The nanobody covered a surface of a Clostridiaceae bacterium acylphosphatase formed by a glycine-containing loop, the aromatic face of the helix that follows it, and a second loop nearby. All structures and binding effects described here were predicted by computer, not measured.

Target sequence: MVRDFFIIKGYVQGVGFRYFVSYTAKLYDLTGWIKNCDDGSVQMEAQGKKDSLEEFINKIKIGNGFCEIEDIFINEIKPVKNERNFKIIY

Starting nanobody: QVQLQESGGGLVQAGGSLRLSCAASGSVKDLVVAGWYRQAPGKQRELVAHSELDGLANYADSVKGRFTISRDNAKNTVYLQMNSLKPEDTAVYYCNAGILLRSGLFGQYWGQGTQVTVSS

This is the structural model for those sequences.
Amino acid sequence: MVRDFFIIKGYVQGVGFRYFVSYTAKLYDLTGWIKNCDDGSVQMEAQGKKDSLEEFINKIKIGNGFCEIEDIFINEIKPVKNERNFKIIY
Amino acid sequence: QVQLQESGGGLVQAGGSLRLSCAASGSVKDLVVAGWYRQAPGKQRELVAHSELDGLANYADSVKGRFTISRDNAKNTVYLQMNSLKPEDTAVYYCNAGILLRSGLFGQYWGQGTQVTVSS
Repeated sequence: MVRDFFIIKGYVQGVGFRYFVSYTAKLYDLTGWIKNCDDGSVQMEAQGKKDSLEEFINKIKIGNGFCEIEDIFINEIKPVKNERNFKIIY
Repeated sequence: QVQLQESGGGLVQAGGSLRLSCAASGSVKDLVVAGWYRQAPGKQRELVAHSELDGLANYADSVKGRFTISRDNAKNTVYLQMNSLKPEDTAVYYCNAGILLRSGLFGQYWGQGTQVTVSS
């Protein structure tokens, strides 16, 4: 199990990005959370099998056709126990 | 599978108002993001506005304060209220939507376009 923390910058709020990420995370059996930040960025944590997380990252970088990603910062963090879903938090 | 039906375009005098609608039909689970682009003759297509599922919206600077996007998620419909219309708003307006299908697949869809003409 691998867990990553993401900071995503660009035209990424108000364009359905959090919902697209949440649906994509479910498809790859990932758990975690995603939120909009006051500075216009999006932050998230995603956890799952290494190969699934790599495929998820590739899918997210392509985007949903509505967002424009300028930068993605990714740091590996310690996995958590007993996380069962991927949530949008506010 | 999925179709976007636009309506509400037409001819209006400067300073007038129009309301555009875009209804998604077919295998729609969620209308995740929807909005409008416009294209004037000889110009590139440009963003007007997007609204995501919870109502958070983005607007082009040229329409802020004049246009308001809204949605009715029960009807899978997005609306664009266009007030204080100017001749430079004359364009074909295209509905654009990101839709989660009932199958679980996510796709991007475009409407056929509706003409908005603003006369002086």

Residues are numbered sequentially along each chain, not by an antibody scheme. At the start, the binder's CDR1 lay against the target's first loop and helix, CDR2 ran from target Y11 to Y19, and CDR3 reached target F20, Y23, N64 and F66. Every mutation below was in the binder, and the starting design served as the first lead.

The predicted affinity of the first candidate, V33I+E52L, came out far behind the current lead. Binder V33 had rested on target V15, G16 and F66, while binder E52 had formed a salt bridge with target R18 and a hydrogen bond to the G16 backbone. Leucine can make neither polar link, a plausible cost, although the candidate gave no reliable pose in which to check.

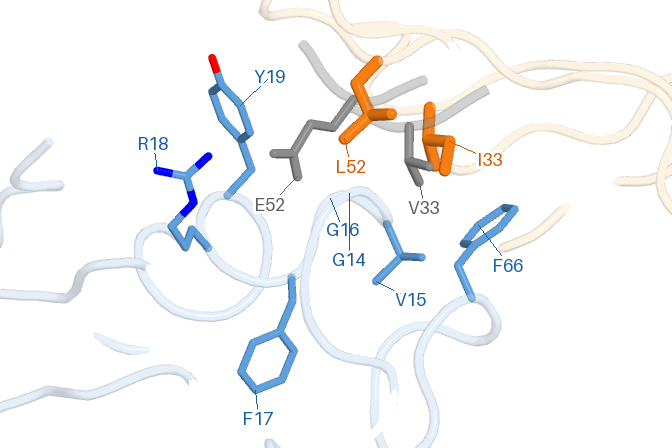
E52L and V33I near target V15, G16, R18 and F66, with old side chains in gray, new ones in orange and target residues in blue. Each close-up shows one of several predicted models, with close polar atoms joined by dashes; some don't hold up in repeat predictions, and the text doesn't count them.

The modelled interface after L56P+F106L was much less stable, and no convincing binding mode emerged. Binder L56 had covered target G14, and binder F106 had lain against target F20 and N64. Proline restricts the backbone and leucine lacks a flat aromatic face, so either might have spoiled the fit.

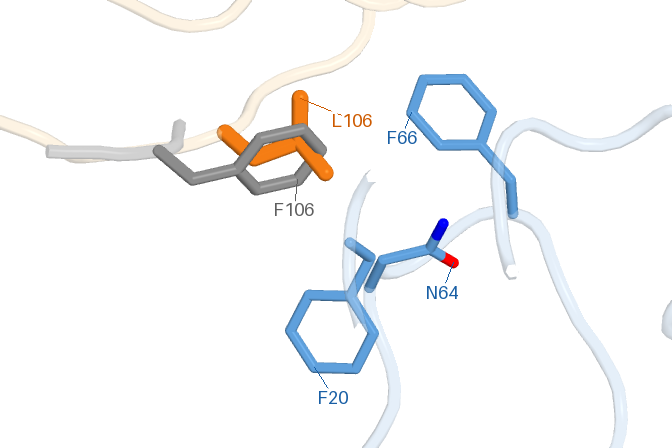
F106L beside target F20, N64 and F66.

E52Q+Q108V likely made a far poorer binder than the current lead, with no dependable placement on the target. Glutamine keeps the shape of binder E52 but loses the charge that paired with target R18. Valine meanwhile shortened binder Q108, which had touched target F66, so this candidate alone could not separate the two effects.

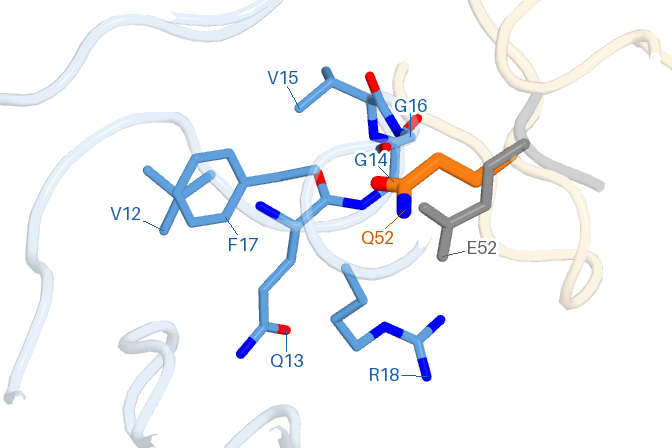
E52Q near target G16 and R18, with the variant laid onto the earlier design's pose.

Introducing V32I+L53P gave looser predicted binding. Both new side chains still met target Y19, but the pose shifted and position 32 left target G16. Binder D30 lost its hydrogen bond to target Y23, and binder V33 slid from target V15 and F66 onto Y19. New contacts from binder H50 and F106 apparently did not compensate.

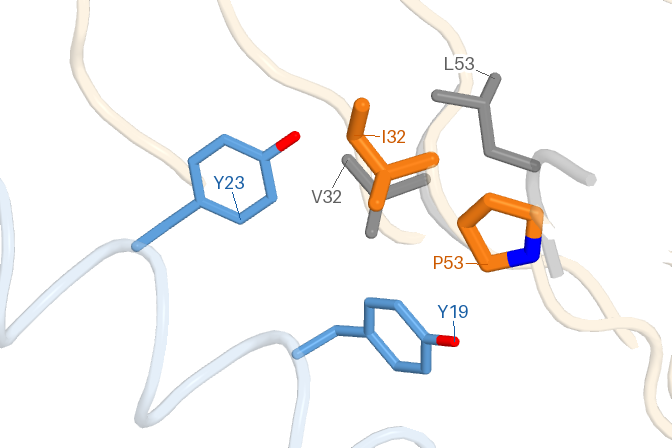
V32I and L53P by target Y19 and Y23, with the old binder laid onto the new pose.

With N58F+Q108S, binding dropped, per the model. Phenylalanine still leaned on target Y11 but could not repeat the hydrogen bond from binder N58 to the target Q13 backbone. Serine stayed in touch with target F66, while binder E52 came away from target Y19. The missing hydrogen bond was one plausible cause.

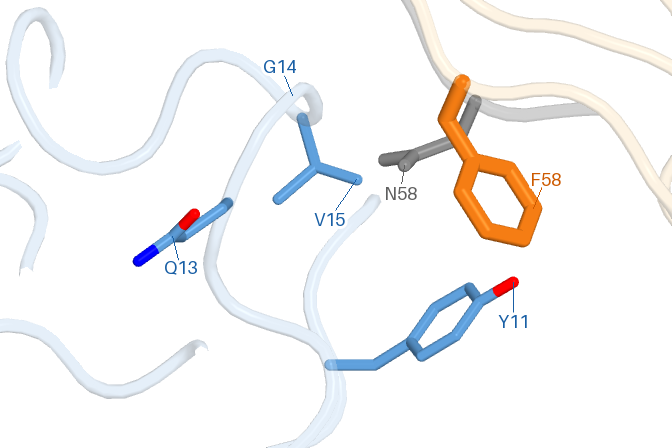
N58F among target Y11, Q13, G14 and V15.

The computed affinity of L100I+G104H came out about even with the current lead. Isoleucine kept a nonpolar contact with target Y23, and histidine, like the glycine before it, only grazed target L27. Binder K29 and F106 gained contacts with target Y23 and F66, respectively, perhaps offsetting those that binder V32 lost with target G16 and Y23. The lead stayed unchanged.

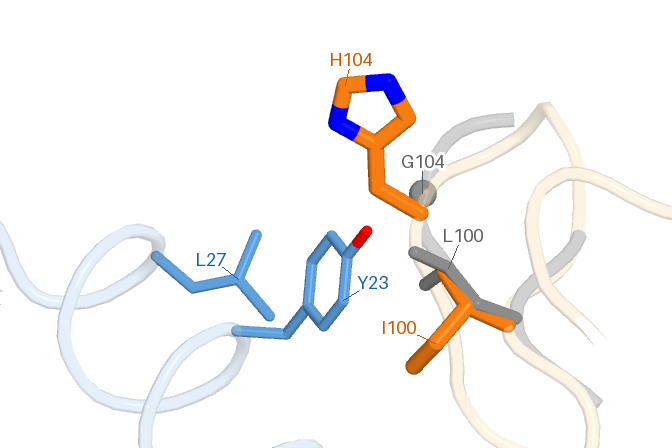
L100I and G104H near target Y23 and L27.

After H50Y+L53F+N96D+F106Y, the predicted interface was far less stable and had no trustworthy geometry. Binder H50 had only brushed the target, whereas binder L53, N96 and F106 had sat against target Y19, F66 and F20, respectively. Three side chains grew and a charge appeared beside an aromatic ring, leaving several possible causes.

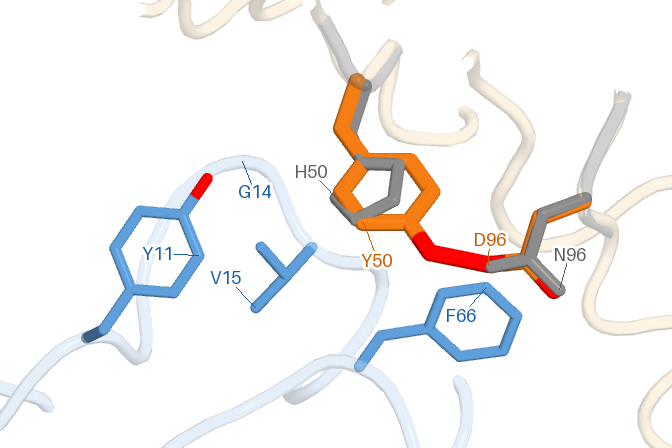
H50Y and N96D near target Y11, G14, V15 and F66, with the variant laid onto the earlier design's pose.

L53A+L100N was expected to be a much weaker binder than the current lead, and the model could not place it with confidence. The two leucines had covered target Y19 and Y23. Alanine is short and asparagine polar, so both tyrosine rings probably lost some nonpolar cover.

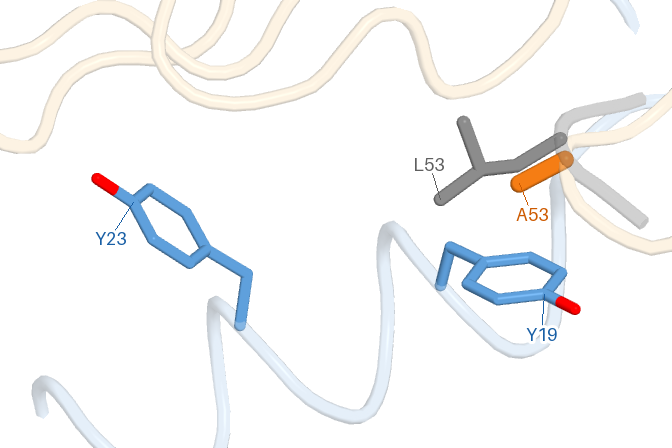
L53A beside target Y19 and Y23.

Introducing D54H+L56F+N58S+A97G loosened predicted binding greatly and left the pose uncertain. Binder D54 had supplied a second salt bridge to target R18 and a hydrogen bond to Y19, and histidine lacks its negative charge. The candidate also enlarged the residue over target G14, shortened the one bonded to Q13 and trimmed one close to F66, so no single cause stood out.

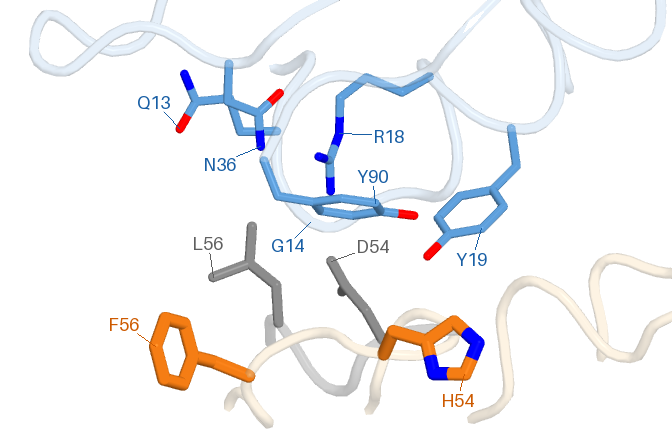
D54H and L56F near target Q13, G14, R18 and Y19.

Binding fell with L53R+N58D, according to the model, which found no clear pose. Arginine replaced the leucine on target Y19. Aspartate, unlike binder N58, normally cannot donate a side-chain hydrogen bond, which might have mattered at the target Q13 backbone.

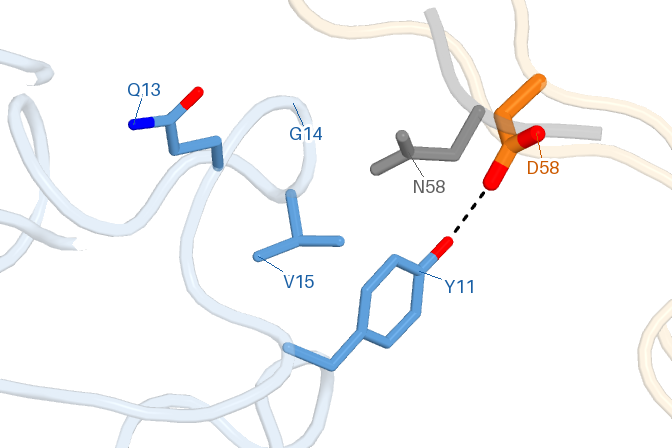
N58D among target Y11, Q13, G14 and V15.

The predicted affinity of L53K+A97Y came out ahead, making it the current lead. Lysine kept the contact with target Y19, as its long hydrocarbon stem allows, and tyrosine only skimmed target F66, as alanine had. The clearest gain lay elsewhere: binder H50 now hydrogen-bonded to target Y11 and pressed against Y11 and V15. This may have outweighed the contacts lost between binder V32 and target Y23 and between binder V33 and target G16.

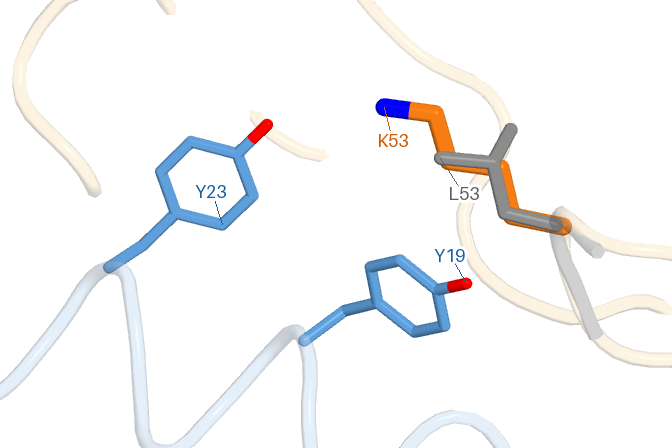
L53K beside target Y19 and Y23.

The computed interface after N96W+F106M was much less stable than that of the current lead, with no credible pose. Binder N96 had touched target F66, and binder F106 by then spanned target F20, N64 and F66. Tryptophan may have crowded this patch, or flexible methionine may have filled it less well than a ring.

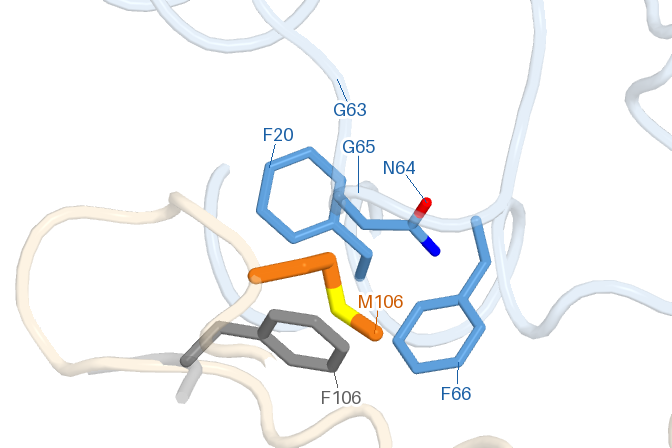
F106M near target F20, N64 and F66, with the variant laid onto the earlier design's pose.

L56F+L100Y+S103V+F106M was likely a far poorer binder as well, and its position remained unresolved. It put bulky rings where leucines had met target G14 and Y23, and again removed the ring of binder F106. Binder S103 had made no lasting contact. L56F and F106M had each now appeared in two large predicted losses, though never alone.

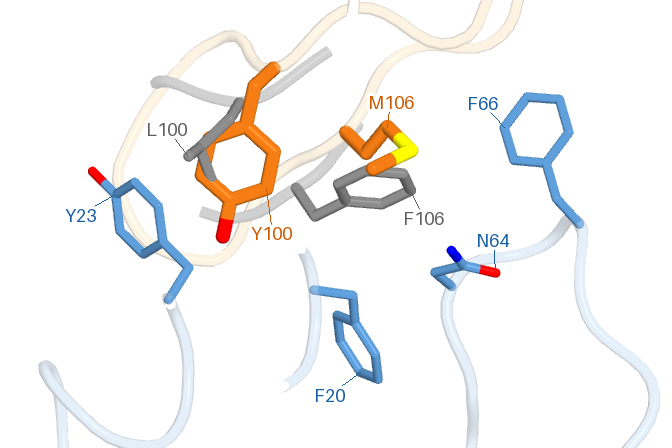
F106M and L100Y near target F20, Y23, N64 and F66.

Introducing G107A+Q108V gave tighter predicted binding, and this candidate became the current lead. Position 107 stayed off the target, while valine offered target F66 a nonpolar partner in place of glutamine. Binder V32 and V33 regained target Y23 and G16, and framework L47 reached target Y11, although binder F106 left target F66. Since Q108V was tolerated here, the earlier result for E52Q+Q108V probably reflected the lost charge at position 52.

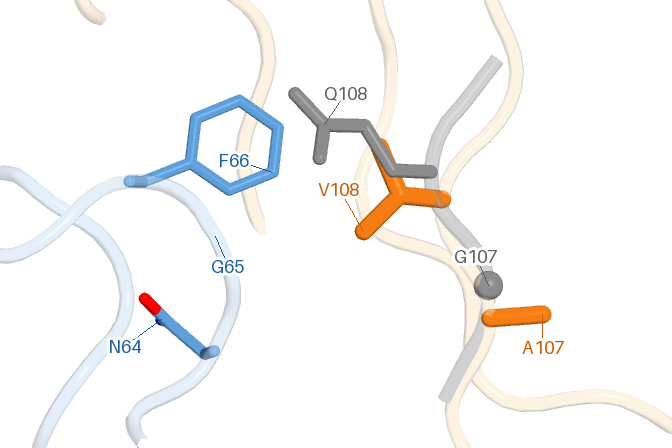
Q108V and G107A near target N64, G65 and F66.

With V32I+A57T+L101T+R102E, binding rose, per the model, and all four mutations were carried forward. Isoleucine kept only target Y19 of valine's three partners, and the other three positions made no persistent contact before or after. Binder E52 gained a hydrogen bond to the target V15 backbone and binder F106 returned to target F66, while binder D30 lost its bond to target Y23. V32I had also appeared in a predicted loss, so it could not simply be credited with the gain.

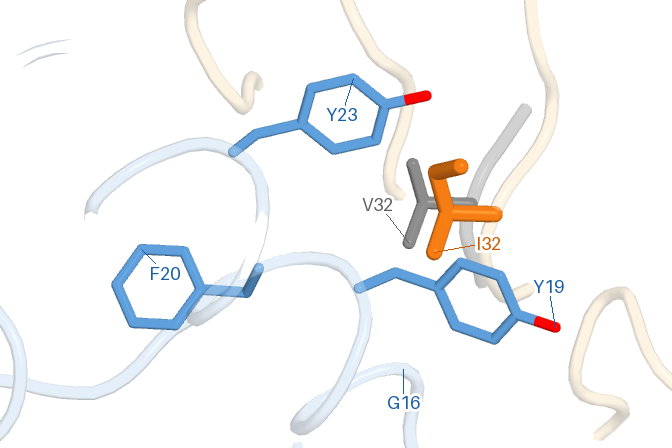
V32I near target G16, Y19, F20 and Y23.

The modelled affinity of V33I+K53R came out behind the current lead. Isoleucine retained target V15, G16 and F66, arginine retained target Y19, and binder N58 even added a hydrogen bond to the target G14 backbone. The contacts did not explain the decline, although both substitutions had also appeared in earlier predicted losses.

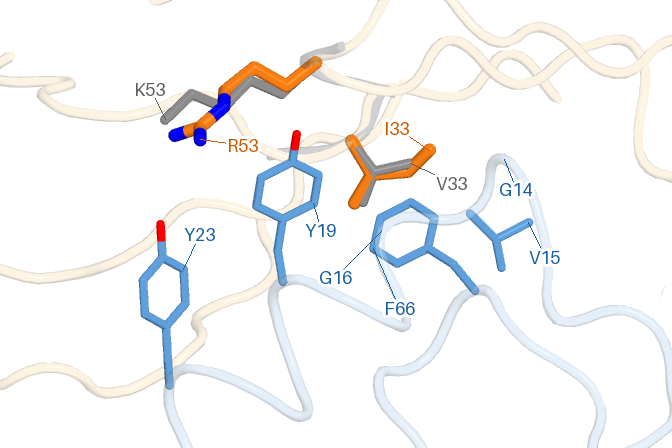
V33I and K53R near target V15, G16, Y19 and F66.

After I32K+N96M, the predicted interface was far less stable, and no firm pose was found. Lysine brought a charge to the nonpolar contact between binder I32 and target Y19, while methionine lengthened the side chain facing target F66. Either could have disturbed a close fit.

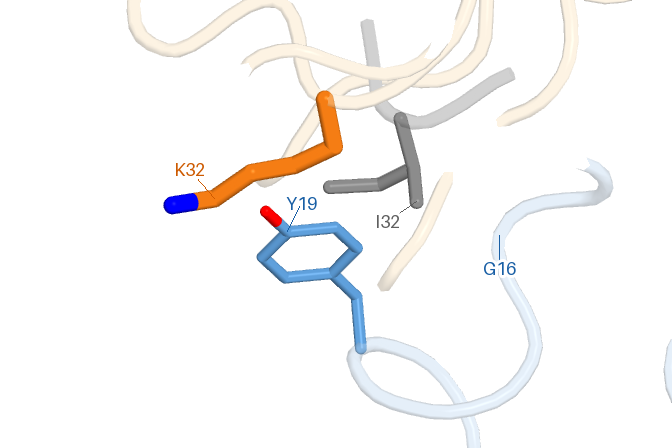
I32K beside target G16 and Y19.

The best design overall therefore carried V32I+L53K+A57T+A97Y+L101T+R102E+G107A+Q108V. It was predicted to bind far better than the starting nanobody, with a confidently modelled interface.

Final nanobody: QVQLQESGGGLVQAGGSLRLSCAASGSVKDLIVAGWYRQAPGKQRELVAHSEKDGLTNYADSVKGRFTISRDNAKNTVYLQMNSLKPEDTAVYYCNYGILTESGLFAVYWGQGTQVTVSS

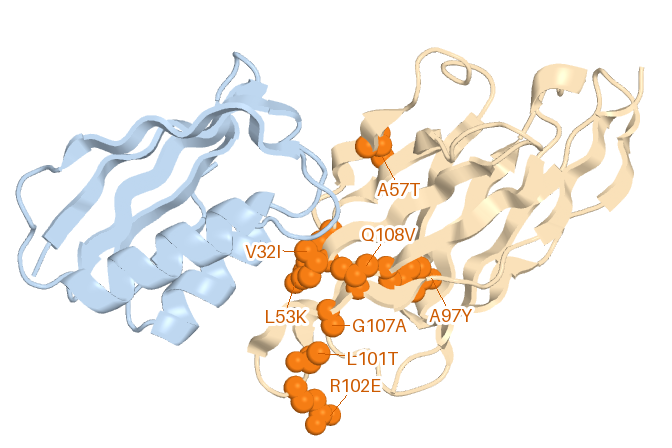
The whole final complex, with the target in pale blue, the binder in pale orange and the side chains that differ from the start as orange spheres.

Because mutations always came in groups, the preferences at single positions remained inferences. The predictions favored a polar core in CDR2, with acidic binder E52 and D54 paired with target R18, and E52 also bonded to the target V15 and G16 backbone. Beside it, binder H50 and N58 hydrogen-bonded to target Y11, with N58 also holding the Q13 backbone.

Around that core, the predictions favored closely sized, mostly nonpolar side chains in the binder: valine or isoleucine at 32 and lysine at 53 on target Y19, V33 on target V15, G16 and F66, L56 over target G14, and leucine or isoleucine at 100 on target Y23. The patch around target F20 and F66 was best served by binder F106, with compact N96 and V108 alongside.

The changes to avoid, by these predictions, were removing either acidic group, replacing binder L56, N58, N96 or F106 with the alternatives tried, enlarging binder V33, and putting proline into the contacting part of CDR2.